# A minibinder against a Saccharomycetales serine/threonine kinase

The binder covers a surface built around one target helix, which offers both hydrophobic and polar side chains. Nearby lie the edge of a β-sheet, several loops and a second, glutamate-rich helix. The target is a non-specific serine/threonine protein kinase from Saccharomycetales.

Target sequence: MSFLLDCFPCFSSQPELRINKSKFKILKLLGEGGFSYVYLVEASNGAHYALKKIRCPFGAESVKIAMTEVENYKEFHSPYIIRAIDSNIIQEDDGSKTVYILLPFFESSLQDIINSNVINDTKMDEVEVIRIFIGICRGLQNMHRHHISVNKHPTLTDLDSNNIDEGDEQDNLLLDNDDDDGESEIDTLPGLVNSGNNQGNDEDDDEFNDATELTSTIAYAHKDIKPSNVMLSKDGLPVLVDLGSCSKARVKAKTRSAAIAIQELAAEHCTLPYRAPELLDVKTGSKIDEKIDIWSLGCTLYALLYGCSPFEYEENENGASITLAISNGTLNFPKKGDLYSDELKSLIKMCIVIDPEERPSIEDVLSRALEVQSRIG

Starting binder, 69 residues: MTEEFRKMSREERRKLLERLREDARNPLAADVTDRLLELLDEGTDEEMKKILRVVKSYEEDNGGRIRPR

Co-folded model of the target and the binder:
Amino acid sequence: MSFLLDCFPCFSSQPELRINKSKFKILKLLGEGGFSYVYLVEASNGAHYALKKIRCPFGAESVKIAMTEVENYKEFHSPYIIRAIDSNIIQEDDGSKTVYILLPFFESSLQDIINSNVINDTKMDEVEVIRIFIGICRGLQNMHRHHISVNKHPTLTDLDSNNIDEGDEQDNLLLDNDDDDGESEIDTLPGLVNSGNNQGNDEDDDEFNDATELTSTIAYAHKDIKPSNVMLSKDGLPVLVDLGSCSKARVKAKTRSAAIAIQELAAEHCTLPYRAPELLDVKTGSKIDEKIDIWSLGCTLYALLYGCSPFEYEENENGASITLAISNGTLNFPKKGDLYSDELKSLIKMCIVIDPEERPSIEDVLSRALEVQSRIG
Amino acid sequence: MTEEFRKMSREERRKLLERLREDARNPLAADVTDRLLELLDEGTDEEMKKILRVVKSYEEDNGGRIRPR
Repeated sequence: MSFLLDCFPCFSSQPELRINKSKFKILKLLGEGGFSYVYLVEASNGAHYALKKIRCPFGAESVKIAMTEVENYKEFHSPYIIRAIDSNIIQEDDGSKTVYILLPFFESSLQDIINSNVINDTKMDEVEVIRIFIGICRGLQNMHRHHISVNKHPTLTDLDSNNIDEGDEQDNLLLDNDDDDGESEIDTLPGLVNSGNNQGNDEDDDEFNDATELTSTIAYAHKDIKPSNVMLSKDGLPVLVDLGSCSKARVKAKTRSAAIAIQELAAEHCTLPYRAPELLDVKTGSKIDEKIDIWSLGCTLYALLYGCSPFEYEENENGASITLAISNGTLNFPKKGDLYSDELKSLIKMCIVIDPEERPSIEDVLSRALEVQSRIG
Repeated sequence: MTEEFRKMSREERRKLLERLREDARNPLAADVTDRLLELLDEGTDEEMKKILRVVKSYEEDNGGRIRPR
């Protein structure tokens, strides 16, 4: 009886949303792109979060792409990289799927600060710049040297019943497949079973073996490093966000078709003023790796100092084509009113190197940044 | 998009900036968009360059276009 009096269909646009066992009130739209939406939401206790909603209109394939993004938000354990709090997938009335990802809310991005500086003619001081830059470097270091635990120390006696050819990361070093996105599992290391951290025996001589746990390092790249993808925590810590393009970094363009596919994916997901030159015209036979993030990092530091990427600077000041400026590695600093030290500018210069093999690793950049920090402050 | 913004009438530019103000995610972004509206009214060429840099950042965040609500 009382249920019929509710007339709930009259409120088809409800502000409330449920993620697993938690209820949230939608407060406002923070962003929209393609089939994804980001909302500011409020939990029952008044806490604020970001909620990413991904519509999956193309069946299983769009669901797989969305779930890959969910897994990226769980992959990294670093204060400099965003982590999902929760996620859920629901089936809509029309049969399509929607993925929800609950994320921490960050109020400001580095882009917001840059925009304020541009419009108000203000500058961030060097001590703050280098602090933020080092934090970004630490986040990228975690991605570029991502440690995964290889459970090759299940005791051979108690875990062998599990199948688990998790794959063959070392076989992928052959660089011969068109489909390395298959997420090759941890390869055929001895002791194949994966049941978590099953340790089995404790009397092994750790001094002799040190084989109680093996780790493997796999390079992941963010693939869209730019100021709007660096958020600031309430404590001022830089946090890398938007892991939708994040994936294994190392790929070889074995065929013309593969080279075109890599180039088109970069054009869709990597923002042009921050895009490395090897992604503008991908050559058959070339190797693409995590060095693309190093280039974007240099562009991001330049933008923090001067308001835009170095290649937007060339377009604005000299009428240059952005793509040509990127291809040439054209890097000019403002001649008038530039208050920033040569040491800080040296960090930009080391990142913006055309040849990715000569471009430094994130470890080299971080080491140099720490030296610069010691000198300026 | 910079060229698209340059081609807009003054009224179209104002409406776009007012939508960005309504969509501002935080007080800093709100203050920036309020300042953009002031500069649009006073617009020297140098102030237009600042406006274009900021507007371009919104295009990059929204997949290459400024999205209306």

Every structure here, and every gain, loss or tie in binding, is computed rather than measured. Each variant is made from the current lead and compared with it.

## Helix 3 and the loop before it

The predicted effect of R35Y on binding is strongly unfavorable. In binder helix 3, R35 rests against target I119, whereas the tyrosine variant yields no reliable pose from which to read contacts. A rigid ring may fit poorly where a flexible arginine lies comfortably. The starting design remains the lead.

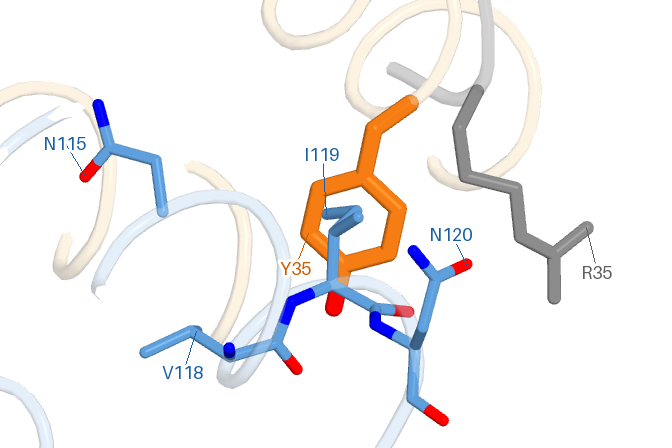
R35Y, overlaid on the earlier design's pose near target N115, V118, I119 and N120, with the old side chain gray, the new one orange and target residues blue. Each close-up shows one of several predicted models, with close polar atoms joined by dashes; a bond that most other predictions lack is treated as absent in the text.

If the binder takes R25M, the complex is expected to form about as readily. R25, in a loop, touches target L30 and hydrogen-bonds to its backbone. Methionine keeps only the packing, which suggests that this hydrogen bond contributes little. R25 stays.

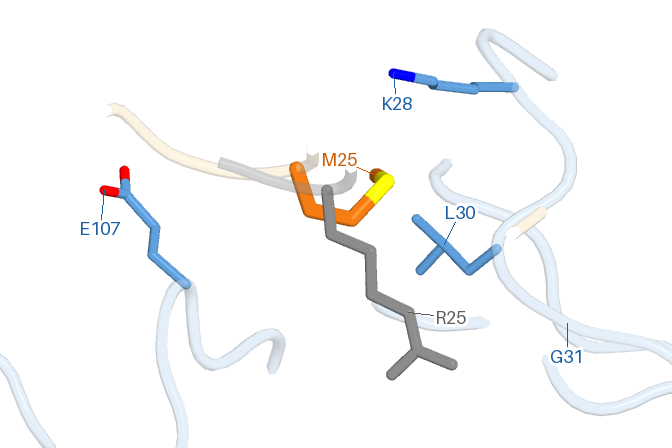
R25M beside target K28, L30, G31 and E107.

## Helix 4, the tail and helix 3

R53I gives a binder predicted to be better than the current lead. Both side chains at this helix 4 position pack against target V118, but isoleucine plausibly suits a valine better, offering a compact hydrophobic surface with no charge to accommodate. The pose shifts, and binder K56 loses its salt bridge to target E312. R53I is carried forward.

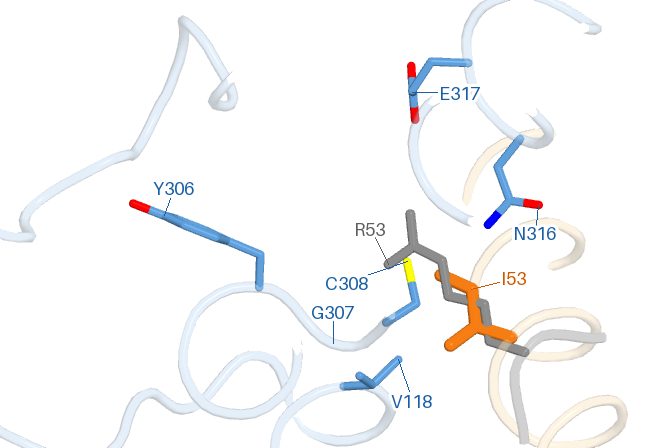
R53I with target V118, Y306, G307, C308, N316 and E317.

For R65K, the computed effect on binding is neutral. Neither residue makes a lasting target contact from this spot in the binder's C-terminal tail, and the charge is conserved. The swap is not kept.

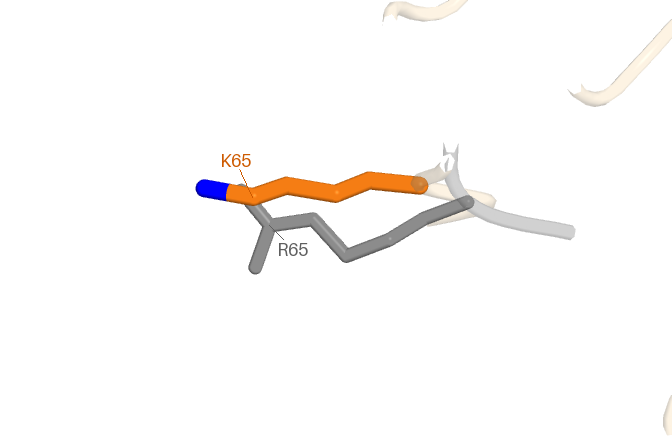
R65K, with no target residue near enough to draw.

With L28I and L36A together, the complex is predicted to form more readily. Both sit in helix 3. L28 touches target D112, I113 and S116, while I28 reaches only D112; A36 still meets target I119, as the leucine did. The binder settles differently: its V32 gains I119 and its K56 regains the E312 salt bridge, though its V54 loses target V118. The reshaped side chains may let the helix seat better, but neither swap can be credited alone. Both join the lead.

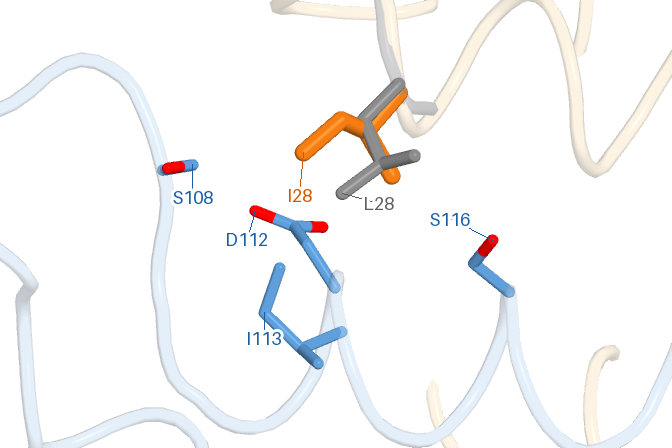
L28I next to target S108, D112, I113 and S116.

## The acidic helix and the loop contacts

K56R is modelled as on par with the current lead. From helix 4, lysine already forms salt bridges with target E312 and E315. Arginine keeps both and adds packing on E312, while binder A36 loses touch with target I119. Either positive side chain seems to serve here, and K56 stays in this variant's parent, which remains the lead.

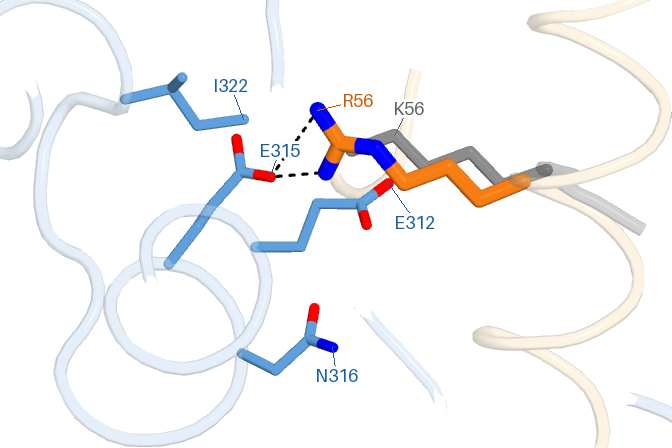
K56R among target E312, E315, N316 and I322.

N26S has essentially no predicted effect on binding. This loop asparagine packs on target E107 and hydrogen-bonds to both the E107 backbone and D112. Serine gives up only the backbone bond. As the pose shifts, binder Y58 gains a hydrogen bond to D112 and packs on target N115, perhaps making up the difference. The lead keeps N26.

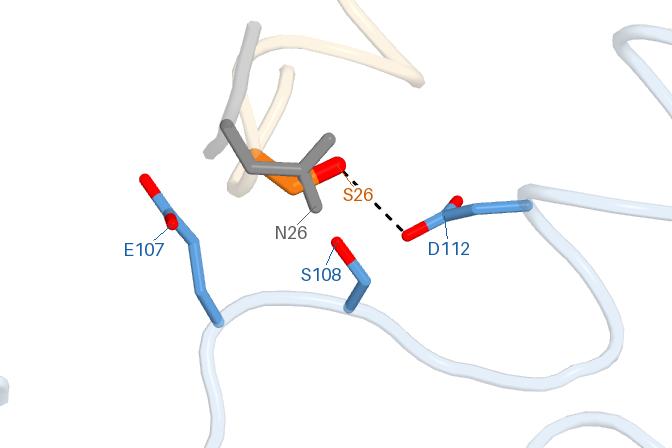
N26S facing target E107, S108 and D112.

Once the binder carries E60N, the complex is expected to form more readily. In helix 4, E60 packs on target P273 but puts its negative charge close to target E312. Neutral asparagine hydrogen-bonds to E312 instead, packs on T271 as well as P273, and makes a backbone hydrogen bond with target K226.

Replacing repulsion with a hydrogen bond is the likely reason for the gain. It comes despite the loss of two salt bridges, binder K49 to target E317 and binder K56 to E315, and of the A36 contact with I119. This variant becomes the lead.

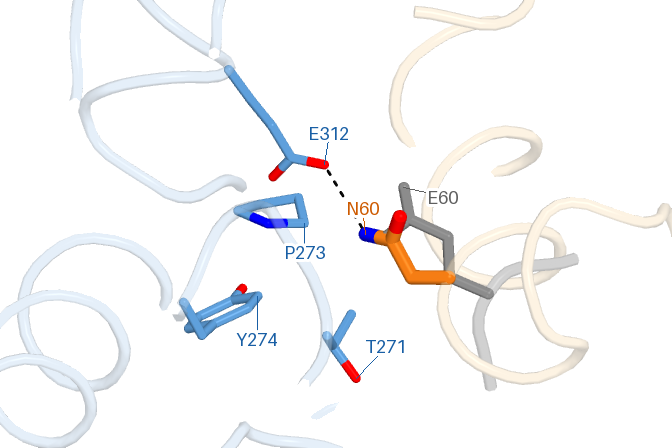
E60N with target T271, P273, Y274 and E312.

## Helices 2 and 4

E22P yields a binder predicted to be poorer than the current lead. Neither residue holds a steady target contact from this helix 2 position. Proline lacks a backbone NH and tends to disrupt helices, so it may disturb the loop that follows. Consistent with that, binder R25 moves from target L30 to L40. Binder N60 also loses its backbone bond to K226, although A36 regains I119. The swap is dropped.

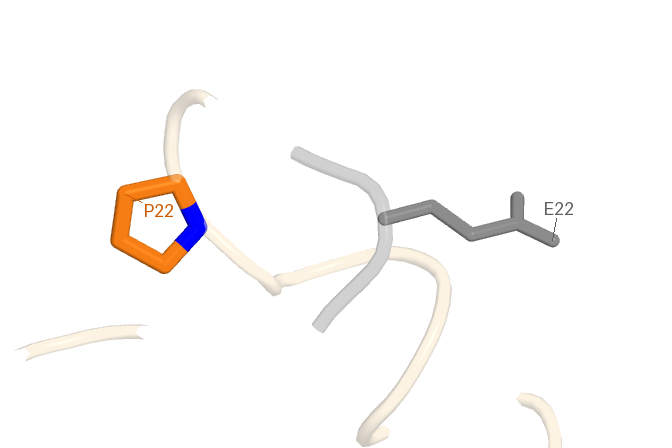
E22P, with the old binder overlaid on the new pose and no target residue close enough to show.

The combined effect of L16F, E47S and K56R is computed to be favorable. Positions 16, in helix 2, and 47, in helix 4, have no steady target contact before or after. K56 now only packs on target E312, and arginine adds a salt bridge to E315. Elsewhere, binder D31 gains a hydrogen bond to target N120 and K49 recovers its bridge to E317, while binder D61 loses one to target K226.

K56R alone was neutral in an earlier lead. It may matter more alongside N60, or the other two swaps may act indirectly; this variant cannot separate those explanations. All three are carried forward.

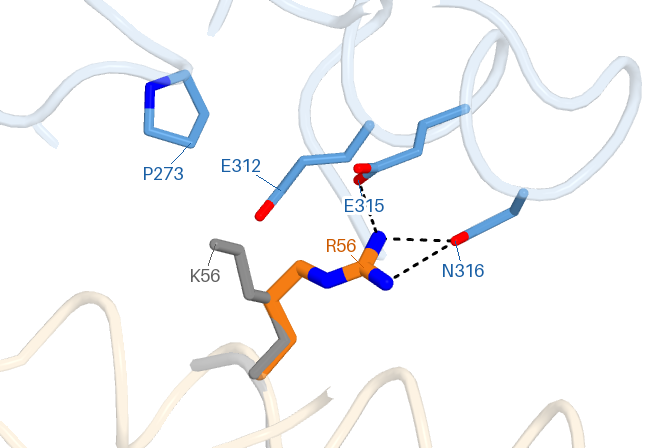
K56R near target P273, E312, E315 and N316.

## The tail and the target's central helix

With P68M, the complex is predicted to form as readily as before. Neither proline nor methionine engages the target consistently from the end of the tail, so the new hydrophobic side chain apparently goes unused. P68 stays.

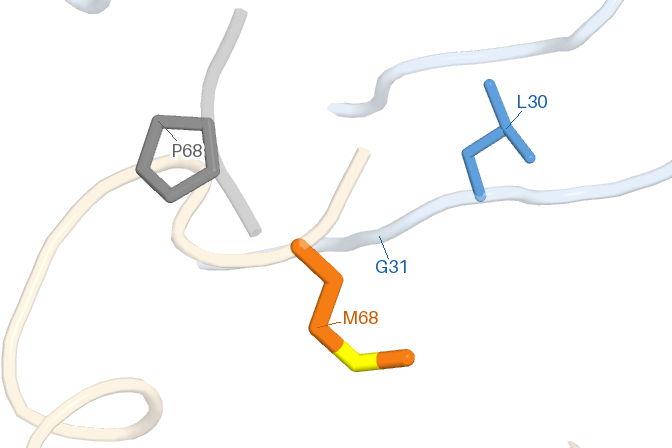
P68M near target L30 and G31, with the old binder overlaid on the new pose.

K50Q is expected to bind on a par with the current lead. In helix 4, K50 packs on target V118 and forms a salt bridge with D121. Glutamine keeps the packing and trades the bridge for a hydrogen bond to the V118 backbone, while binder A36 regains I119. The exchange appears roughly even, and K50 is retained.

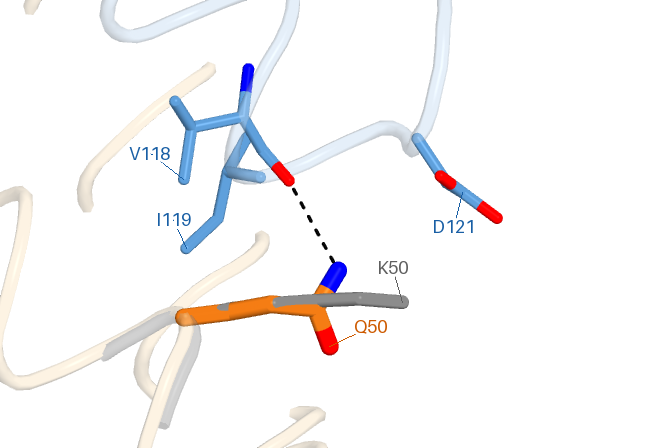
K50Q beside target V118, I119 and D121.

The modelled effect of I28M on binding is neutral. In helix 3, isoleucine touches only target D112, while the longer methionine also reaches I113 and S116. The pose shifts, giving binder A24 a backbone hydrogen bond to target K28 but costing D31 its bond to N120. Wider contact brings no evident benefit, so I28 stays.

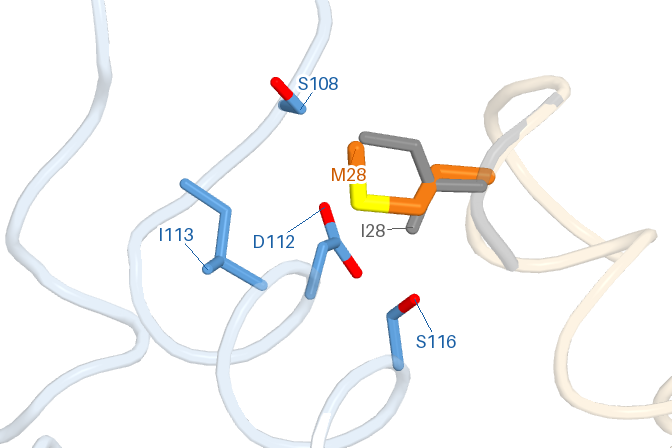
I28M against target S108, D112, I113 and S116.

## The whole interface

The best design overall carries L16F, L28I, L36A, E47S, R53I, K56R and E60N. It is predicted to bind far better than the starting design, with a confidently modelled interface.

Final binder: MTEEFRKMSREERRKFLERLREDARNPIAADVTDRALELLDEGTDESMKKILIVVRSYENDNGGRIRPR

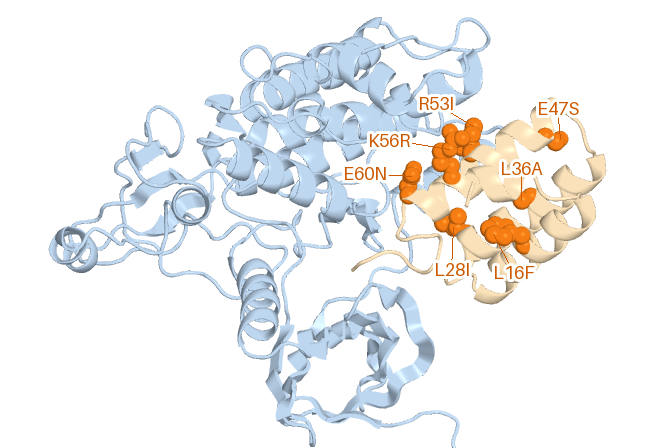
The final complex, with the target pale blue, the binder pale orange and side chains that differ from the start as orange spheres.

The predictions favor hydrophobic cover for target V118 and I119, supplied by binder I53, V32, L39 and the aliphatic parts of K50 and R35. Polar partners surround that patch: binder N26 bonds to target E107 and D112, S57 to N115, and D31 and R35 to N120. At the acidic helix, the models favor a neutral hydrogen-bond donor at binder position 60, with positive side chains at 56 and 49 facing target E315 and E317.

Binder positions 25, 26, 28, 50, 65 and 68 tolerate the single swaps tried, without predicted gain. The predictions argue against a negative charge beside target E312, tyrosine at binder position 35 and proline at position 22 in helix 2.